# Designing a minibinder for a HicB-like antitoxin

The target is the HicB-like antitoxin of toxin-antitoxin system domain-containing protein from Planctomycetia.

Target sequence: MSIIEERKGEEVQPTSVEWTALSDLSNPPKFTYECRIYLLREDDGRYSAWLADLPGIASHGSTLNRAVENIKEAFIGALSVYQTRGSEVPWLARPEEKPTDALERWILVDA

Starting binder sequence: MEVLIRELSPDVVRVRLRLDNGDTYIFEYDFELGTHPYTSATPPRPAPAQNVAQVVEALRRRR

Backbone model:
């Protein structure tokens, strides 16, 4: 079973597709974080998400999108606690071990 | 910074991000999920969040 997604891409002729320069870059929101998450499809078909680099932050959802949105909200909640205490986010020195069946993804979180 | 993109599908854009210090990253931003797996990073760590956020905002405006 494919854990998260399955994509059998056809061999298009991508060598003819050129890179395009991206311009009009703007300033991002002041409190943007990049989080590494693990995503796992559970036996009952629901999805679990948790931060790889910060213990105790997890979520789930009936769809992958819901699980991703829920983990963002959980992280924002944790940030508010750290900010109230005047503490830095206690990022782990090493990420939690990823289960073989879990997918690793990066997300942006605007606080 | 220098940002090059290549559209892989309607919802997925491959991004090549090069910072002024020479650090270089390739990731694929997925608009449906809001996630971006890295396929290359030099040095082997994620790009700074602010730079990724700048790219993602520009991608959103382009759509």
């Amino acid at each position: 079973m494919s854990i998260i997604e399955e994509r059998k891409g056809e061999e298009v002729q991508p060598t003819s597709v050129e890179w395009t320069a991206l311009s009009d870059l703007s300033n991002p929101p002041k409190f943007t974080y990049e989080c590494r998450i693990y995503l796992l499809r559970e036996d009952d078909g629901r999805y679990s998400a948790w931060l790889a680099d910060l213990p105790g932050i997890a979520s789930h959802g009936s769809t992958l999108n819901r699980a991703v949105e829920n983990i963002k909200e959980a992280f924002i909640g944790a940030l508010s606690v750290y900010q109230t205490r005047g503490s830095e986010v206690p990022w782990l020195a090493r990420p939690e071990e990823k289960p073989t069946d879990a997918l690793e993804r990066w997300i942006l979180v605007d606080a | 910074m220098e940002v090059l993109i290549r559209e892989l599908s309607p919802d997925v854009v491959r991004v090549r991000l090069r910072l002024d210090n020479g650090d270089t990253y390739i990731f694929e931003y997925d608009f449906e999920l809001g996630t971006h797996p890295y396929t290359s990073a030099t040095p082997p760590r994620p790009a700074p969040a602010q730079n990724v956020a700048q790219v993602v905002e520009a991608l959103r405006r382009r759509r």

All structures and binding effects described here are predicted by computation, not measured.

## Candidate 1

How would R6V, T35W and Q54T change the starting binder's interaction with the target?

Result: They are predicted to weaken it greatly. In the starting binder, Arg6 and Gln54 hydrogen-bond to the backbone of target Val17 and Ser26, respectively, while Thr35 rests against target Arg105 and Ile107. The candidate has no reliable modelled placement, so no single change can be blamed. The starting binder remains the parent sequence, the best design so far.

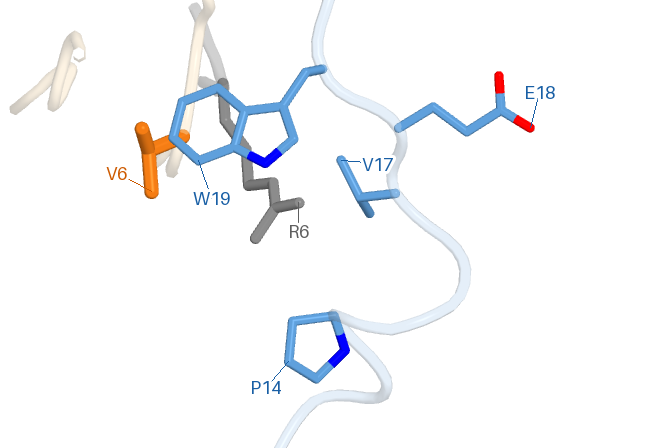
R6V near target Val17 and Trp19, with the candidate overlaid on the earlier pose (old side chain gray, new orange, target blue). Here and below, any dashes link polar atoms that lie close in one sampled model; the text counts only contacts that most of the models share.

## Candidate 2

Is there any binding penalty from E7P, E32D and V55I?

Result: None; a large bonus is predicted. Binder strand position 7 still lacks a steady contact, loop position 32 keeps its backbone hydrogen bond to target Asn65, and helix position 55 still only grazes target Leu22 and Leu25. These contacts do not explain the gain. All three changes enter the parent sequence.

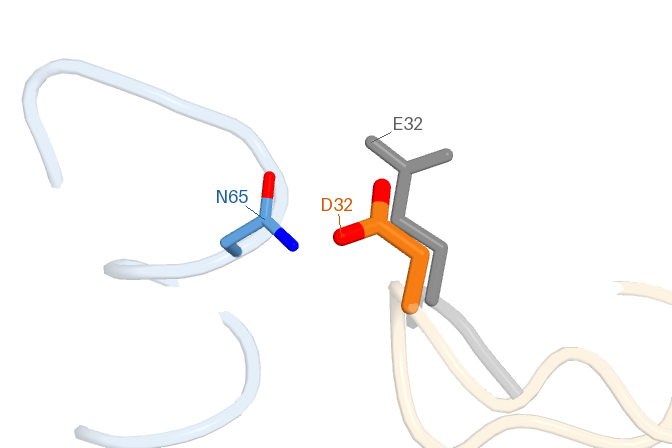
E32D beside target Asn65.

## Candidate 3

Relative to the parent sequence, is the R60E variant a tighter or a looser binder?

Result: Looser, by prediction, so it is dropped. The binder settles into a different pose, yet neither Arg60 nor Glu60 on its helix touches the target steadily. The charge reversal may act indirectly.

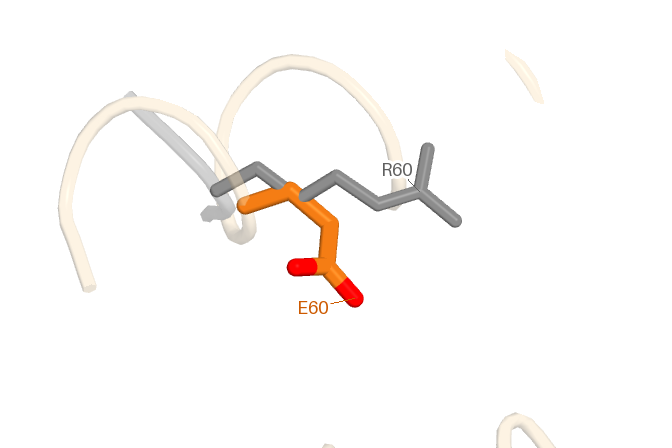
R60E, with the old binder overlaid on the new pose and no target residue close enough to draw.

## Candidate 4

How does Q50E look for binding?

Result: Poor; predicted binding deteriorates. Gln50, on the binder's helix, lies against target Pro28, whereas Glu50 merely brushes target Ser23 in an altered pose. A negative charge may suit this spot less well than a neutral amide. Gln50 stays.

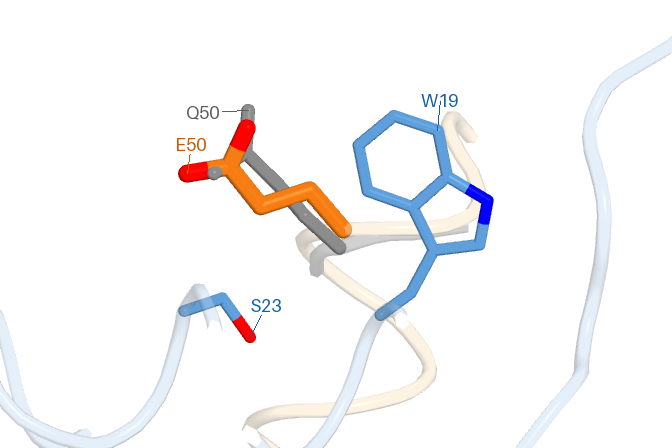
Q50E near target Trp19 and Ser23, with the old binder overlaid on the new pose.

## Candidate 5

Is T42N likely to be harmful to binding?

Result: Yes, it is predicted to be harmful, and Thr42 stays. Neither residue makes a steady target contact from this binder strand. Threonine generally suits strands better than asparagine, so the cost may lie in the binder's own fold.

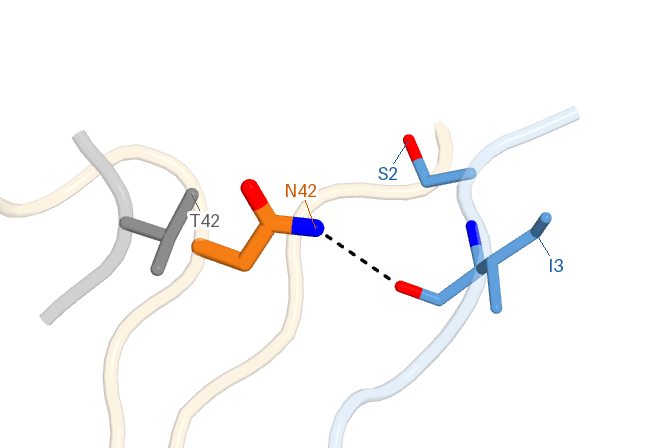
T42N with target Ser2 and Ile3.

## Candidate 6

How would P37R change the interaction with the target?

Result: It is predicted to strengthen it, and Arg37 joins the parent sequence. Like proline, the arginine lies against target Arg105, despite their shared positive charge. Binder Gln50 gains hydrogen bonds to the backbone of target Pro29 and Lys30, and binder Gln54 reaches target Leu25, while binder Thr35 and His36 lose target Ile107. Removing proline may relax the strand that pairs with target Trp106 through binder His36.

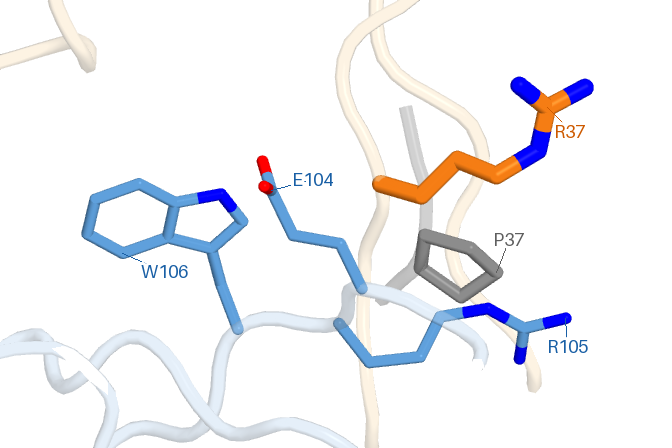
P37R beside target Glu104, Arg105 and Trp106.

## Candidate 7

Does D32E carry any binding penalty?

Result: None is predicted, and no bonus either. The binder loop bonds to target Asn65 through its backbone, which either residue can supply. This reversal suggests that Asp32 is not essential to the gain in candidate 2, though the parent sequence keeps it.

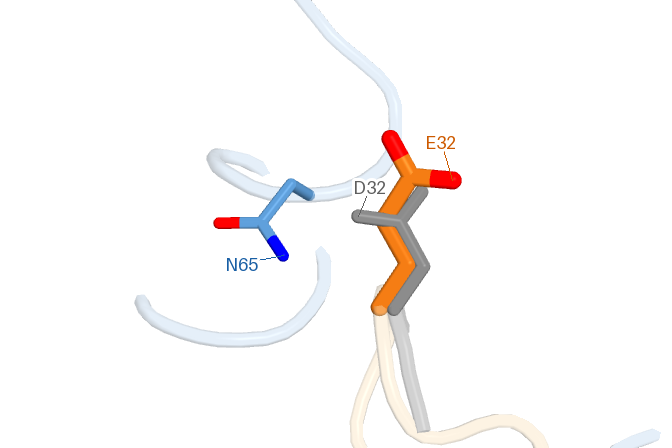
D32E beside target Asn65.

## Candidate 8

Is the R14A variant a tighter or a looser binder than the parent sequence?

Result: Neither; predicted affinity is about the same. Alanine on the binder's second strand still touches target Trp19, although binder Ile5 loses its packing against target Thr20. The long arginine side chain appears dispensable, but the change is not adopted.

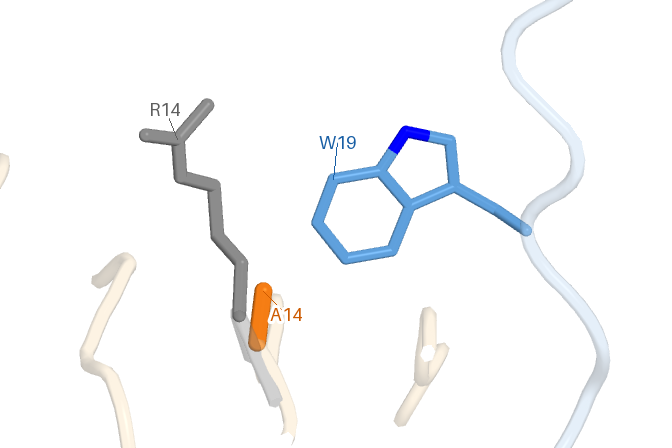
R14A beside target Trp19.

## Candidate 9

How do T35D, Y38W and P46A look for binding?

Result: Very poor; predicted binding deteriorates sharply, and the changes are dropped. In the parent sequence, Thr35 touches target Val68 and hydrogen-bonds to target Arg105, Tyr38 hydrogen-bonds to target Glu34, and both Tyr38 and Pro46 lean on target Trp106. The pose shifts and no replacement holds a steady contact. Disturbing this whole patch probably causes the loss, though each change's share is unknown.

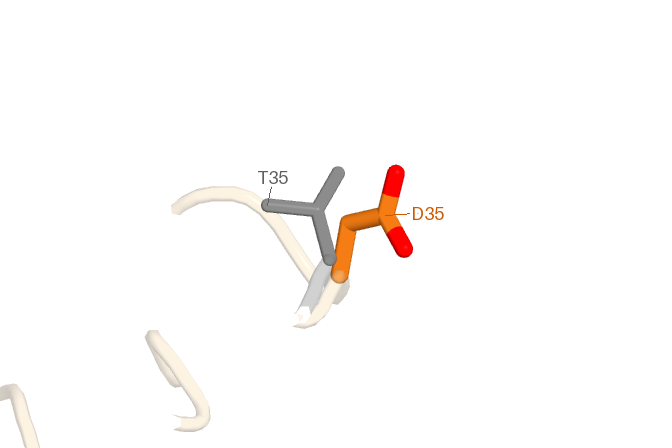
T35D, with the old binder overlaid on the new pose and no target residue near enough to show.

## Candidate 10

Are L4S, H36D and A47R likely to harm binding?

Result: Yes, severe harm is predicted, so none is kept. Binder Leu4 covers target Trp19 and Ala21; in the new pose, Ser4 meets target Thr32 and Glu34 instead. Binder His36 hydrogen-bonds to target Glu34 and the Trp106 backbone and touches Leu108, but Asp36 holds none of these contacts. Binder loop position 47 loses its faint touch on target Glu34. Repulsion between Asp36 and that glutamate and the loss of leucine's nonpolar surface are both plausible causes.

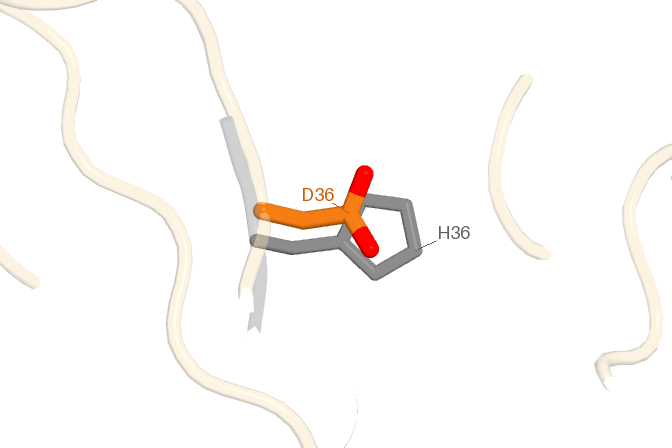
H36D, with the old binder overlaid on the new pose and no target residue within drawing range.

## Candidate 11

How would T35P, Q54K and R61Q change the interaction with the target?

Result: They are expected to weaken it greatly and are discarded. In an altered pose, binder Pro35 loses threonine's contacts with target Val68 and Arg105. On the binder's helix, Lys54 touches target Pro29 but gives up glutamine's bond to the Ser26 backbone, and Gln61 loses arginine's bond to the target Asp24 backbone. Proline may also distort the strand, but no change is tested alone.

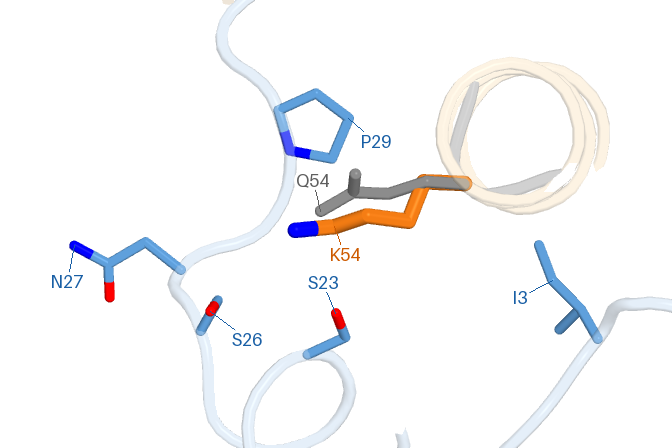
Q54K near target Ser26, Asn27 and Pro29, with the old binder overlaid on the new pose.

## Candidate 12

Is there any binding penalty from R14E?

Result: None, and no bonus either, in the prediction. Binder Glu14 still lies against target Trp19, while binder Gln54 loses its packing against target Ser26. As alanine is also tolerated, charge seems unimportant here. Arg14 stays.

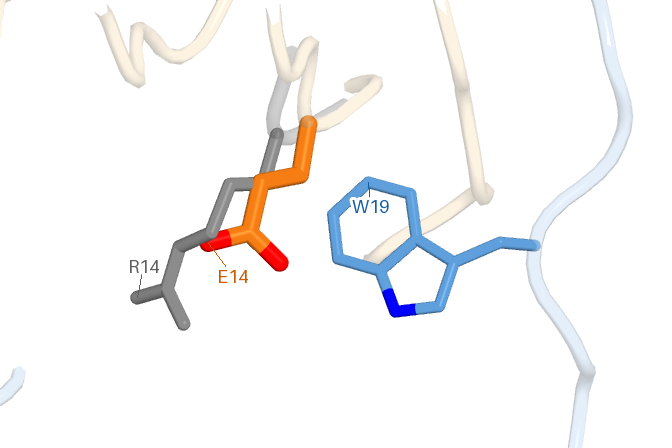
R14E beside target Trp19.

## Candidate 13

Relative to the parent sequence, does the P7D variant bind more tightly or more loosely?

Result: Neither; computed affinity roughly matches, and Pro7 stays. Neither residue on the binder's first strand engages the target steadily. Binder Gln54 again stops packing against target Ser26, at no evident cost.

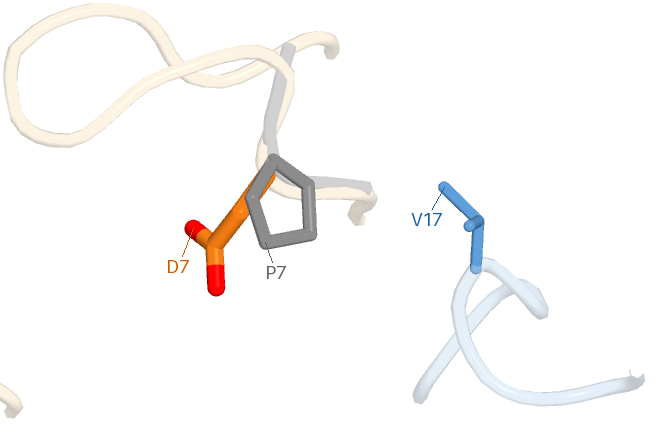
P7D near target Val17.

## Candidate 14

How do Y38K, E57R and L59M look for binding?

Result: Unremarkable, with predicted binding about unchanged. Binder Lys38 replaces tyrosine's hydrogen bond to target Glu34 with a salt bridge and still touches target Trp106. On the binder's helix, Arg57 trades glutamate's bond to target Ser26 for contact with Pro29 and a salt bridge to Asp110, while Met59 only grazes the target Leu22 that leucine packs against. Binder Ile5 and Pro46 also lose target Leu22 and Trp106, respectively. Gains and losses may cancel, and the parent sequence stands.

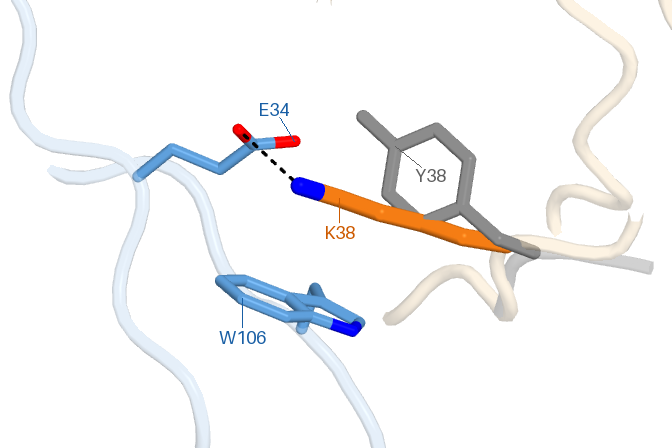
Y38K beside target Glu34 and Trp106.

## Candidate 15

Is P7M likely to be harmful to binding?

Result: No, it is predicted to be neutral and is not adopted. Binder Met7 finds no steady contact, and binder Gln54 loses its packing against target Ser26. With aspartate and methionine both tolerated, proline itself seems unnecessary for the gain in candidate 2. V55I may contribute to that gain, but it is never isolated.

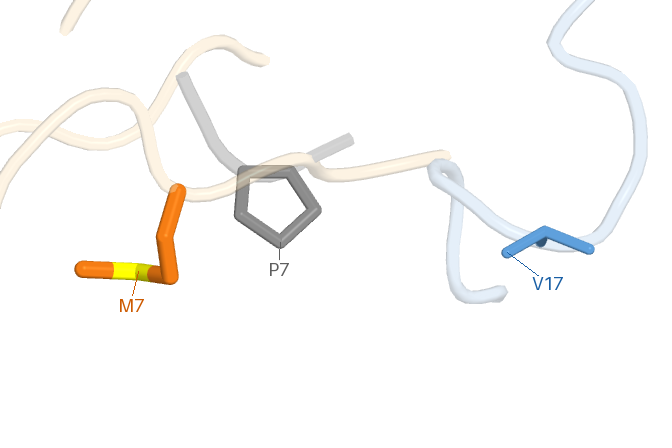
P7M near target Val17.

## Candidate 16

How would D30E, D32S and Q50R change the interaction with the target?

Result: They are predicted to leave it much the same, so none is kept. Binder position 30 still just brushes target Arg105, and binder Ser32 preserves the backbone bond to target Asn65. Binder Arg50 stays against target Pro28 but loses glutamine's bonds to the Pro29 and Lys30 backbone. Those bonds appear dispensable here, perhaps offset by new contacts such as binder Leu33 with target Val68.

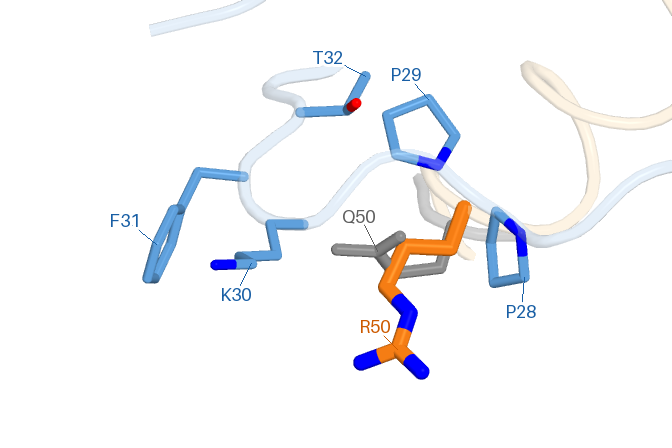
Q50R beside target Pro28, Pro29 and Lys30.

## Candidate 17

Do R14L, L33S and A58L bring any binding penalty?

Result: None is predicted, nor any bonus, and the parent sequence stands. Binder Leu14 keeps contact with target Trp19. In the binder's loop, the smaller Ser33 only skims target Leu64 and Asn65, where leucine sits snugly. On its helix, the larger Leu58 reaches target Leu25 as well as Leu22. Added nonpolar packing at one site may balance its loss at the other.

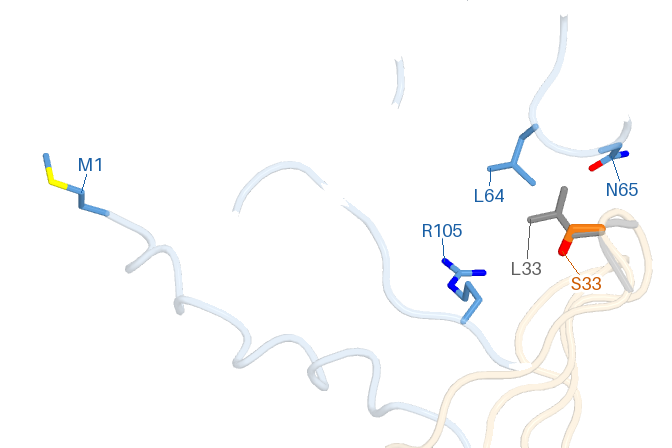
L33S near target Leu64, Asn65 and Arg105.

## Candidate 18

Is the A53L variant a tighter or a looser binder than the parent sequence?

Result: Neither; predicted affinity is about equal, and Ala53 stays. From the binder's helix, alanine touches target Pro29 and Thr32, whereas leucine reaches Pro28, Lys30, Thr32 and Leu108. Binder Glu57 gains a salt bridge to target Lys30, but binder Gln50 loses its hold on target Pro28 and Pro29. The extra bulk seems to redistribute contacts without net benefit.

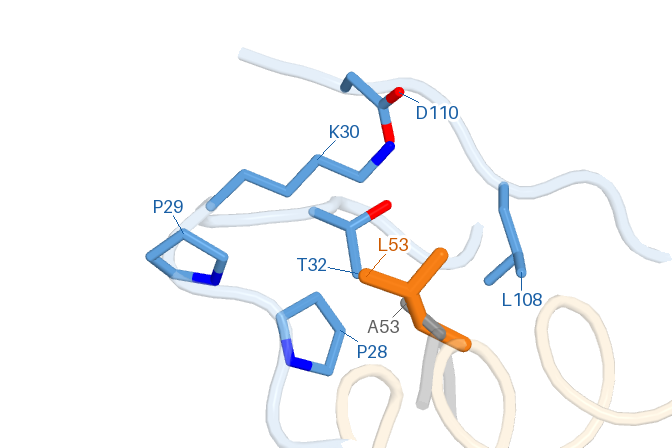
A53L among target Pro28, Lys30, Thr32 and Leu108.

## What this target wants from a binder

The best design overall is candidate 6, which carries E7P, E32D, V55I and P37R and is predicted to bind far better than the starting binder.

Final binder sequence: MEVLIRPLSPDVVRVRLRLDNGDTYIFEYDFDLGTHRYTSATPPRPAPAQNVAQIVEALRRRR

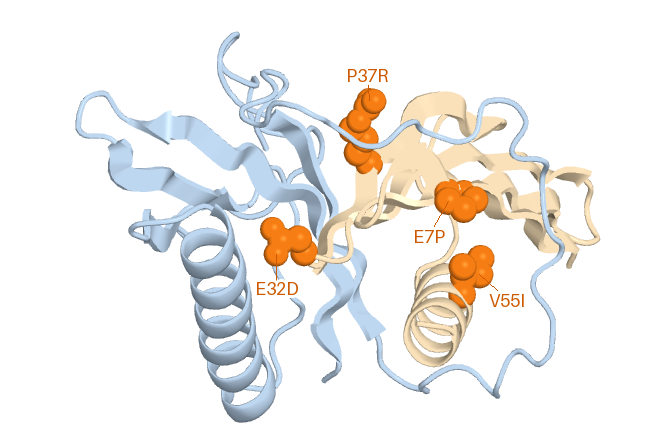
The final complex, with the target pale blue, the binder pale orange and side chains that differ from the start as orange spheres.

The predictions favor backbone pairing at two sites: binder Val3 and Ile5 with target Leu22 and Thr20, and binder His36 with target Trp106. Around the first, nonpolar binder Leu4 covers target Trp19. Around the second, they favor a small polar Thr35 by target Arg105, arginine over proline at 37, and hydrogen-bond donors at 36 and 38 facing target Glu34.

On the binder's helix, the modelled interface uses nonpolar Val52 and Val56 against target Leu108, and Ala58 and Leu59 against target Leu22. Polar Gln50, Gln54 and Arg61 bond to the backbone of the target loop from Asp24 to Lys30. Binder positions 7, 14 and 32 accept varied side chains.

The predictions argue against glutamate at binder positions 50 and 60 and asparagine at 42, even though positions 42 and 60 lack steady target contacts. They also disfavor the combinations that replace Thr35 or His36: every large loss includes one such replacement, though always alongside other changes.